Scientist: The target is a DUF4248 domain-containing protein from a Porphyromonadaceae bacterium. Its site spans helices and adjoining loops, and the binder is an antibody Fv, numbered sequentially along each chain.

The target sequence: MKNDELPFRIRAYAFTELAQLYFIGSTPLMATKALGRWIHSTPGLRNALLAAGWRPYMKILPPKVVECFVDHLGAP

The starting Fv: VH: EVQLVQSGAEVKKPGASVKVSCKASGYTFTSYAISWVRQAPGQRLEWMGYIRPDSGSTKYNEKFTGRVTITRDTSASTAYMELSSLRSEDTAVYYCARAHVSDYDEVLNGFDYWGQGTLVTVSS VL: DIQMTQSPSSLSASVGDRVTITCRASQDIDLDLNWYQQKPGKAPKLLLYYADYLESGVPSRFSGSGSGTDYTLTISSLQPEDFATYFCQQTDDGTDTFGGGTKVEIK

Modelled complex:
């Protein structure tokens, strides 16, 4: 399957919105939990997120926080 | 500063009801859930239920089905917990606590601010 | 419905000791676990949330670990103000269940 969708853009995202981009086909709840687990198991990402002002259950991710995800996980 | 201030101690007879108030200040009342938790002497904390003040939506611990009612008055930034048909084993300190609300499920964040507690004593 | 089993129920320790407390859930709670400290006559105080994230103002000697069903609170070097009862709480299913508590006492 080829992906012809528009390029991912750095902007503010809801946490669940970003999670669903990384976990295509998951429900919002399942994607949110999966991204949370991924952060927990990835110390470099976790530390960068915390330094950028992210905390668990943060609903809206500012662009700087989204940049941390892309830098460590790649664009979804 | 976030504060949750509860009503004073109550002494009740078995079969009566009690209504405990929890007045919130220092934050936007409708942006956080209020949870009610009790602690009998020497016992663990026991969750009773919560209210989402924006919608008035509630969820209750099944153990208390039919006896607990949680309400709020958004204009007064106050939540209430009423426990009816009181028994001696309902003697406890009752706490209100603030919690974050999940966007997509009922999972609440940790309870970051607590009221001072309200002792309710049920004795004949 | 989710059961939380906390151990030990009590322990004795000296200032400077490393203290470890565990909570075991009856099912996977997916990191939705919080830790509280409670002193006699006082409301609980949140220490850690989402298993191992430190609440603002809580000393870094407190740490959490674990996943799935098994979670641990560690105090790396016990201080005099840390003698208290500690509780875990799960929040995974929209209901809250607290552990039975661990009383940490001076040896």
């Amino acid at each position: 399957m080829k992906n012809d969708e528009l390029p991912f853009r750095i902007r503010a995202y809801a946490f669940t919105e970003l999670a669903q981009l990384y976990f295509i086909g998951s429900t919002p709840l399942m994607a949110t939990k999966a991204l949370g687990r991924w952060i927990h198991s990835t110390p470099g990402l976790r530390n960068a997120l915390l330094a950028a002002g992210w905390r668990p259950y943060m609903k809206i991710l500012p662009p700087k926080v989204v940049e941390c995800f892309v830098d460590h996980l790649g664009a979804p | 500063e976030v504060q949750l201030v509860q009503s004073g101690a109550e002494v009740k007879k078995p079969g009566a009801s009690v209504k405990v108030s929890c007045k919130a200040s220092g934050y936007t009342f409708t942006s956080y859930a209020i949870s009610w938790v009790r602690q009998a002497p020497g016992q663990r904390l026991e969750w009773m239920g919560y209210i989402r003040p924006d919608s008035g939506s509630t969820k209750y611990n099944e153990k208390f089905t039919g006896r607990v009612t949680i309400t709020r008055d958004t204009s007064a930034s106050t939540a209430y917990m009423e426990l009816s048909s009181l028994r001696s084993e309902d003697t406890a300190v009752y706490y209100c606590a603030r919690a974050h609300v999940s966007d997509y499920d009922e999972v609440l964040n940790g309870f970051d601010y607590w009221g001072q507690g309200t002792l309710v004593t049920v004795s004949s | 419905d989710i059961q939380m089993t906390q151990s030990p129920s009590s322990l004795s320790a000296s200032v400077g000791d490393r203290v470890t407390i565990t909570c075991r859930a009856s099912q996977d709670i997916d990191l939705d676990l919080n830790w509280y400290q409670q002193k006699p006559g006082k409301a609980p105080k949140l220490l850690l949330y989402y298993a191992d994230y430190l609440e603002s103002g809580v000393p870094s000697r407190f740490s959490g670990s674990g996943s799935g069903t098994d979670y641990t609170l560690t105090i790396s070097s016990l201080q005099p103000e840390d003698f208290a009862t500690y509780f875990c709480q799960q929040t995974d299913d929209g209901t809250d269940t607290f552990g039975g508590g661990t009383k940490v006492e001076i040896k």

Colleague: All structures and binding changes here are computed predictions, not measurements. Each variant is compared with the template, the best design so far.

Scientist: Gain, loss or neutral for heavy-chain tyrosine 104 to arginine with glutamate 106 to tyrosine?

Colleague: A predicted gain, making this the template. Heavy-chain position 104 moves from target Thr16 and Pro28 to Leu29 and Thr32. Heavy-chain Tyr106 also reaches that leucine, whereas the glutamate had no steady partner. Covering this hydrophobic side chain may help, though neither mutation is isolated.

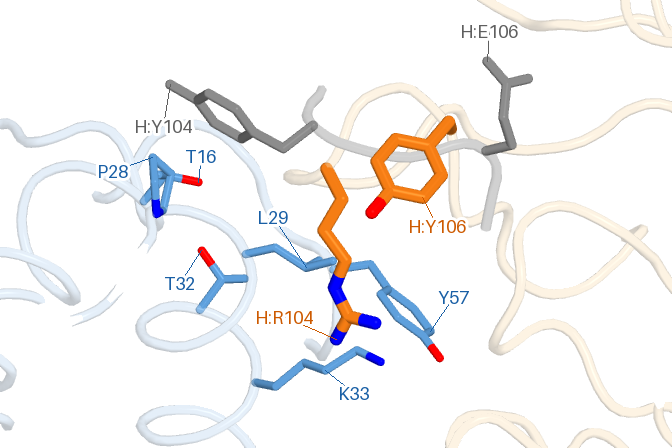
Heavy-chain tyrosine 104 to arginine and glutamate 106 to tyrosine, old side chains gray and new orange, with target Thr16, Pro28, Leu29 and Thr32 blue. Each close-up shows one of several predicted models, with close polar atoms joined by dashes; a bond that most other predictions lack is treated as absent in the text.

Scientist: Any binding penalty from light-chain aspartate 30 to tyrosine with aspartate 32 to leucine?

Colleague: Yes, a predicted penalty. Light-chain Tyr30 adds contact with target Met30 but gives up a salt bridge to Arg37, which light-chain Asp28 takes over. Light-chain Leu32 loses the hydrogen bond to target Tyr57 and only grazes Lys33. The contacts don't settle the cause.

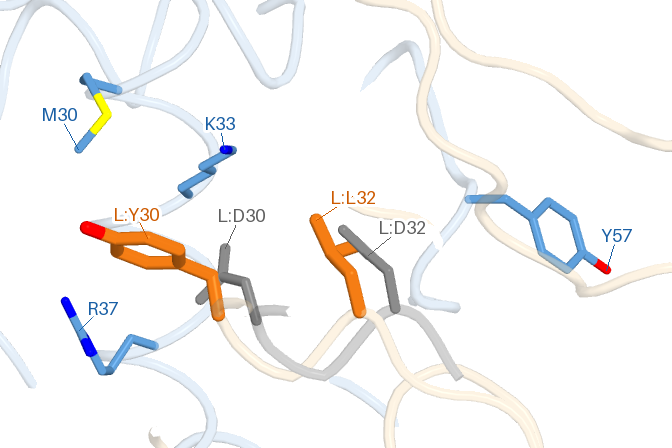
Light-chain aspartate 30 to tyrosine and aspartate 32 to leucine, with target Met30, Lys33, Arg37 and Tyr57.

Scientist: Does heavy-chain asparagine 109 to glycine with light-chain aspartate 30 to tyrosine raise, lower or preserve binding?

Colleague: It raises predicted binding, and both join the template. Heavy-chain Gly109 largely lets go of target Tyr57. Light-chain Tyr30 lies against target Met30, Lys33 and Arg37, whose long side chains plausibly suit a ring. Light-chain Asp28 again pairs with target Arg37, and light-chain Tyr53 gains a hydrogen bond to target Arg46.

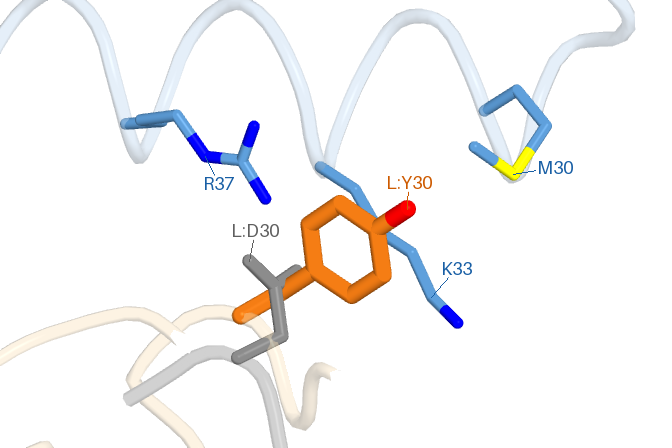
Light-chain aspartate 30 to tyrosine, with target Met30, Lys33 and Arg37.

Scientist: Is light-chain leucine 31 to methionine with aspartate 52 to phenylalanine an improvement or a regression?

Colleague: A large predicted regression. Methionine keeps the leucine's contact with target His40. Phenylalanine also meets that histidine but forfeits the salt bridge to target Arg46, probably the greater cost.

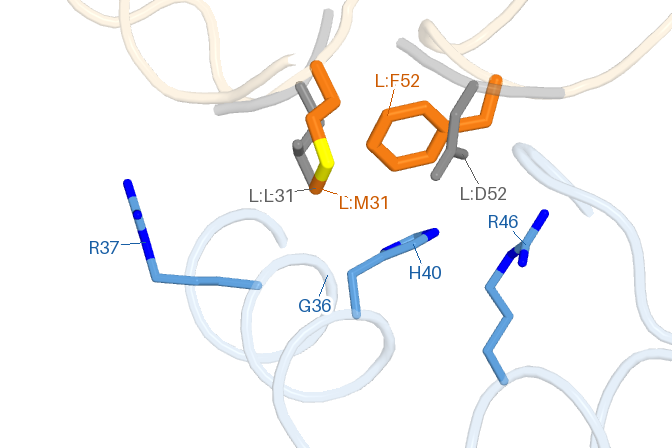
Light-chain leucine 31 to methionine and aspartate 52 to phenylalanine, with target His40 and Arg46.

Scientist: Is the binder improved by heavy-chain aspartate 103 to leucine with light-chain aspartate 28 to valine?

Colleague: It appears not; predicted binding worsens sharply, and the Fv cannot be placed reliably. In the template, heavy-chain Asp103 touches target Lys59 and light-chain Asp28 pairs with target Arg37. Hydrophobic replacements may suit those basic neighbours poorly.

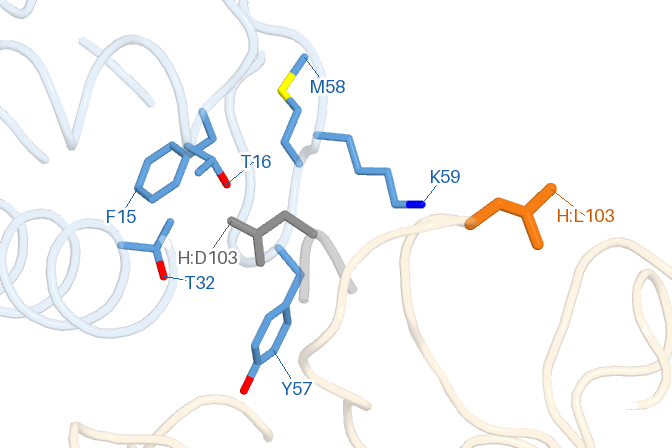
Heavy-chain aspartate 103 to leucine, overlaid on the template's pose, with target Phe15, Thr16 and Lys59.

Scientist: Tighter or looser after light-chain tyrosine 49 to lysine with tyrosine 50 to serine?

Colleague: Much looser, as modelled. Light-chain Lys49, in the framework, scarcely reaches target Pro56, where the tyrosine rested. Light-chain Ser50 keeps that proline but loses target Tyr57. This loop seems to prefer broad aromatic partners.

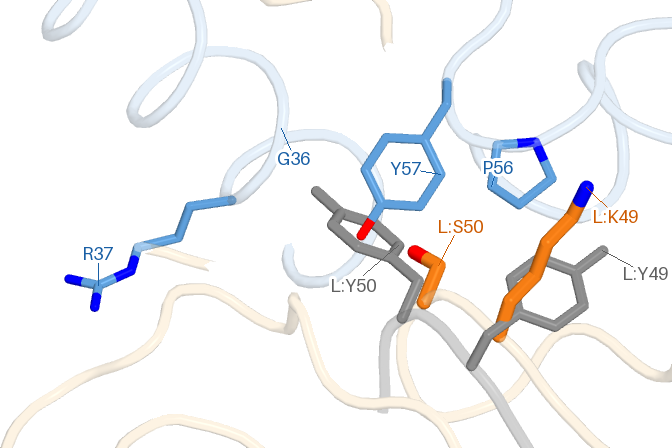
Light-chain tyrosine 49 to lysine and tyrosine 50 to serine, with target Pro56 and Tyr57.

Scientist: How would you label light-chain tyrosine 30 to threonine with aspartate 32 to glutamate?

Colleague: A predicted loss. Threonine hydrogen-bonds to target Lys33 but abandons the ring's packing across Met30, Lys33 and Arg37. Glutamate keeps the hydrogen bond to target Tyr57 and adds packing there, apparently too little compensation. Light-chain Asp28 also loses its salt bridge.

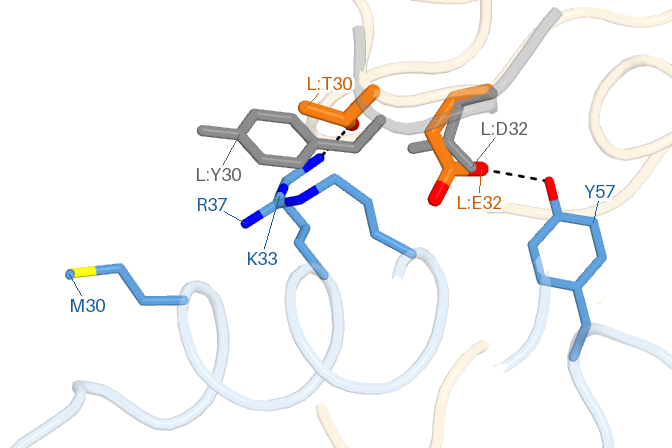
Light-chain tyrosine 30 to threonine and aspartate 32 to glutamate, with target Met30, Lys33, Arg37 and Tyr57.

Scientist: Any penalty from heavy-chain tyrosine 106 to phenylalanine with light-chain leucine 31 to arginine?

Colleague: None predicted, and no bonus, so the template stays. The pose shifts, and phenylalanine adds target Pro28 and Thr32 to the Leu29 contact. The new arginine still touches target His40 but brings positive charge near Arg46, and light-chain Asp28 loses its salt bridge. Gains and losses may cancel.

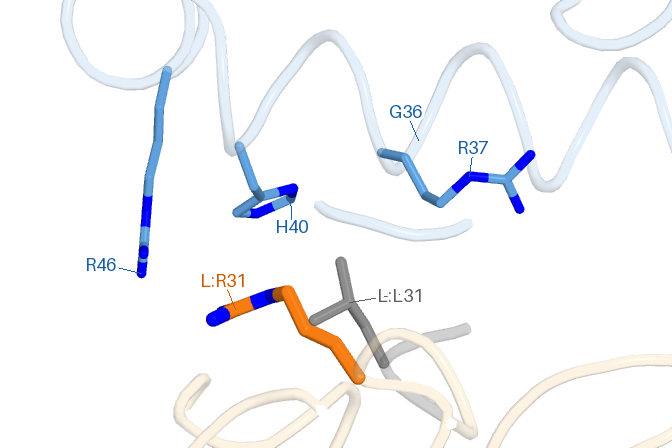
Light-chain leucine 31 to arginine, with target His40 and Arg46.

Scientist: What does heavy-chain serine 102 to threonine with light-chain tyrosine 53 to proline do to binding?

Colleague: It greatly lowers predicted binding, leaving no trustworthy pose. The serine touched target Tyr57, while the tyrosine spanned target Arg46, Leu50, Trp54 and Pro56. Proline cannot cover that surface and may distort the loop, though threonine could contribute.

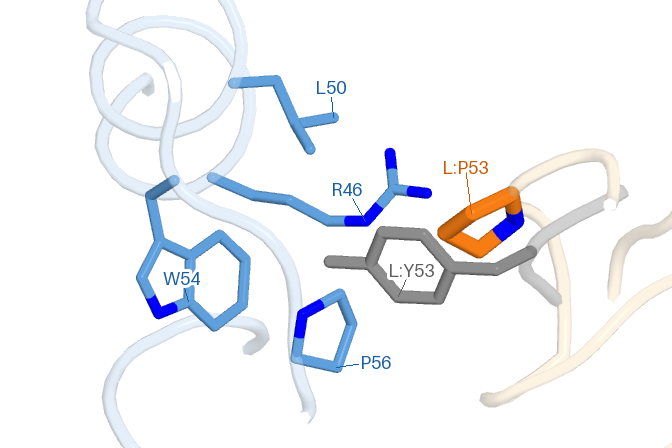
Light-chain tyrosine 53 to proline, with target Arg46, Leu50, Trp54 and Pro56.

Scientist: Improvement or regression with light-chain tyrosine 50 to aspartate and tyrosine 53 to serine?

Colleague: A large computed regression, with the docking uncertain. Both rings rested on target Pro56 and its neighbours, and small polar side chains presumably cannot replace that packing.

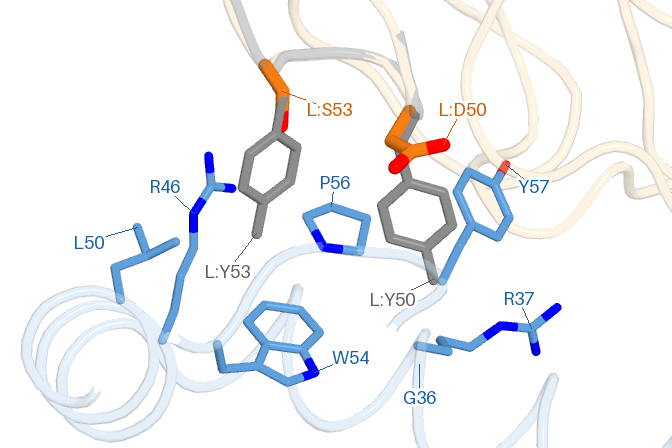
Light-chain tyrosine 50 to aspartate and tyrosine 53 to serine, overlaid on the template's pose, with target Arg46, Trp54, Pro56 and Tyr57.

Scientist: Does heavy-chain tyrosine 106 to methionine with light-chain aspartate 52 to tyrosine improve the binder?

Colleague: Apparently not; predicted binding worsens. Methionine retains target Leu29. Light-chain Tyr52 exchanges the salt bridge with target Arg46 for contact with His40. Both aromatic replacements here accompany losses, suggesting that the charge matters.

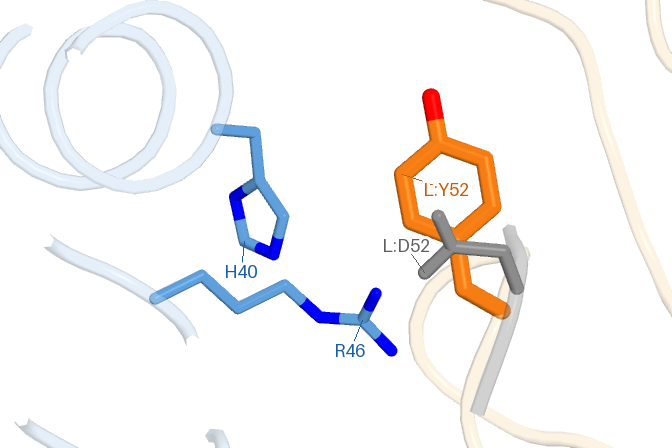
Light-chain aspartate 52 to tyrosine, with target His40 and Arg46.

Scientist: Tighter or looser after heavy-chain serine 102 to aspartate with light-chain tyrosine 30 to lysine?

Colleague: Far looser in the prediction, with no dependable pose. Lysine replaces a well-packed ring with positive charge beside target Lys33 and Arg37, so repulsion is plausible. The new aspartate, where serine touched target Tyr57, may also cost something.

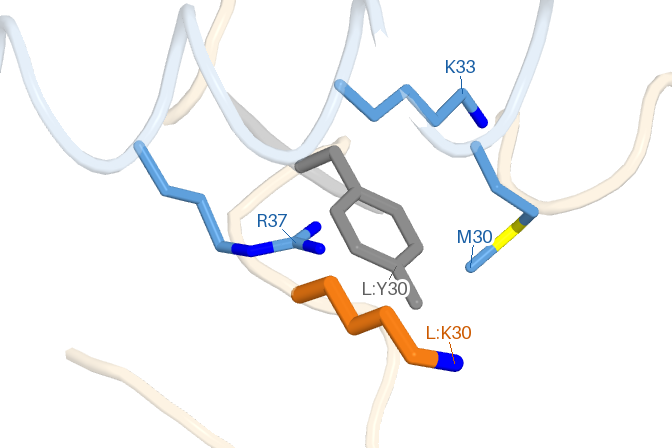
Light-chain tyrosine 30 to lysine, with target Met30, Lys33 and Arg37.

Scientist: Gain, loss or neutral for heavy-chain aspartate 105 to asparagine with light-chain aspartate 32 to leucine?

Colleague: A predicted gain, and both enter the template. Heavy-chain position 105 has no steady contact before or after. Light-chain Leu32 trades the hydrogen bond to target Tyr57 for packing against Lys33. Elsewhere, heavy-chain His100 gains target Tyr57, and heavy-chain Asp103 gains target Ala14 and Phe15. Light-chain Tyr30 and Leu32 fared worse together earlier, so their value seems to depend on the accompanying heavy-chain mutations.

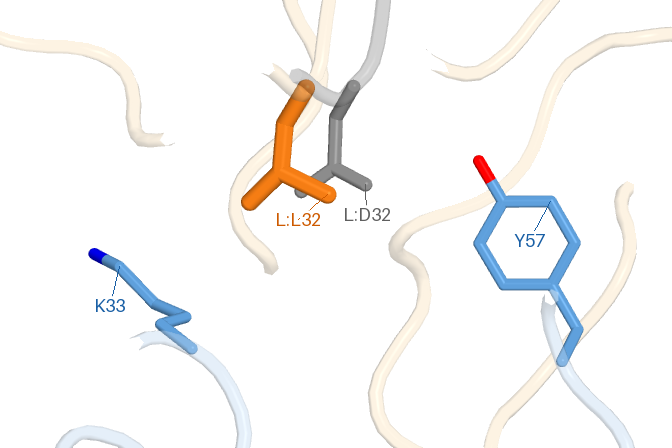
Light-chain aspartate 32 to leucine, with target Lys33 and Tyr57.

Scientist: Any penalty from heavy-chain serine 55 to glycine with light-chain threonine 91 to serine?

Colleague: Yes, a computed penalty. Neither position steadily touches the target before or after, so direct contacts don't explain it. Heavy-chain Asp103 loses target Ala14 and Phe15, suggesting an indirect effect.

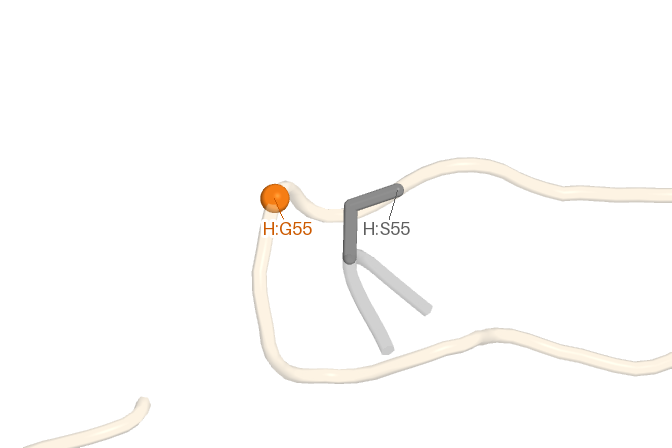
Heavy-chain serine 55 to glycine, with no target residue close enough to draw.

Scientist: Does heavy-chain serine 102 to threonine with light-chain tyrosine 50 to asparagine raise, lower or preserve binding?

Colleague: It lowers predicted binding steeply, and no reliable pose emerges. The serine only brushed target Lys59. The tyrosine hydrogen-bonded to the backbone of target Gly36 and also covered His40, Pro56 and Tyr57. Losing that ring seems the likelier cause, although both variants carrying this threonine fare badly.

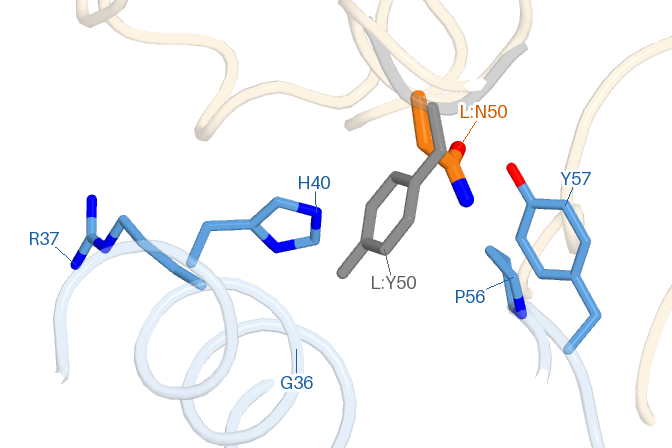
Light-chain tyrosine 50 to asparagine, overlaid on the template's pose, with target Gly36, His40, Pro56 and Tyr57.

Scientist: Is heavy-chain tyrosine 106 to phenylalanine with light-chain aspartate 28 to alanine an improvement or a regression?

Colleague: A large predicted regression, without a convincing placement. Phenylalanine lacks the hydroxyl of a tyrosine that now hydrogen-bonds to the backbone of target Leu29, and alanine cannot pair with target Arg37. Phenylalanine was tolerated earlier, which points toward alanine, but that template lacked this hydrogen bond.

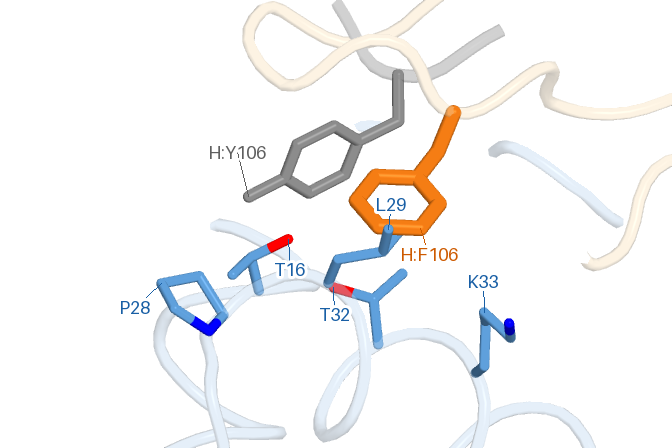
Heavy-chain tyrosine 106 to phenylalanine, overlaid on the template's pose, with target Pro28 and Leu29.

Scientist: Which design is best overall?

Colleague: The one carrying heavy-chain Arg104, Asn105, Tyr106 and Gly109 with light-chain Tyr30 and Leu32. Its predicted binding is far better than the starting design's, and its interface is confidently modelled.

Its sequence: VH: EVQLVQSGAEVKKPGASVKVSCKASGYTFTSYAISWVRQAPGQRLEWMGYIRPDSGSTKYNEKFTGRVTITRDTSASTAYMELSSLRSEDTAVYYCARAHVSDRNYVLGGFDYWGQGTLVTVSS VL: DIQMTQSPSSLSASVGDRVTITCRASQDIYLLLNWYQQKPGKAPKLLLYYADYLESGVPSRFSGSGSGTDYTLTISSLQPEDFATYFCQQTDDGTDTFGGGTKVEIK

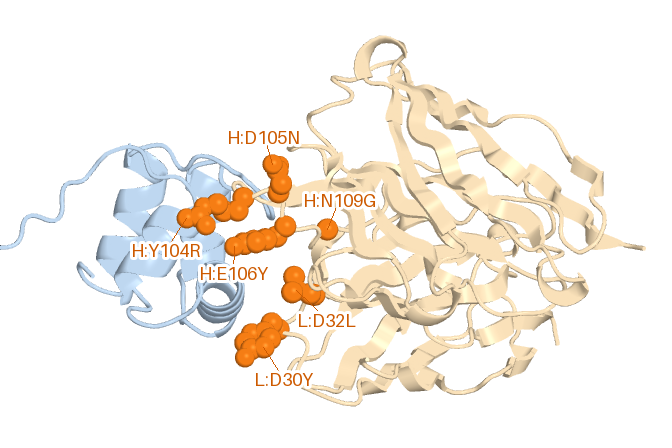
The final complex, target pale blue and binder pale orange, with side chains that differ from the start as orange spheres.

Scientist: What does this target want from a binder?

Colleague: The predictions favor aromatic packing flanked by well-placed acids. Light-chain Tyr49, Tyr50 and Tyr53 cover the surface around target Pro56, while light-chain Tyr30 lies across target Met30, Lys33 and Arg37. Light-chain Asp28 and Asp52 pair with target Arg37 and Arg46, respectively. Light-chain Leu32 can pack against target Lys33, depending on context.

In the third heavy-chain loop, they favor Asp103 beside target Thr16 and Lys59, heavy-chain Arg104 hydrogen-bonding to target Gln20, and heavy-chain Tyr106 over target Pro28 and Leu29.

They disfavor shrinking the light-chain tyrosines, replacing those aspartates with hydrophobic side chains, or putting positive charge at light-chain position 30. Because the mutations come in pairs, each single-position preference remains an inference.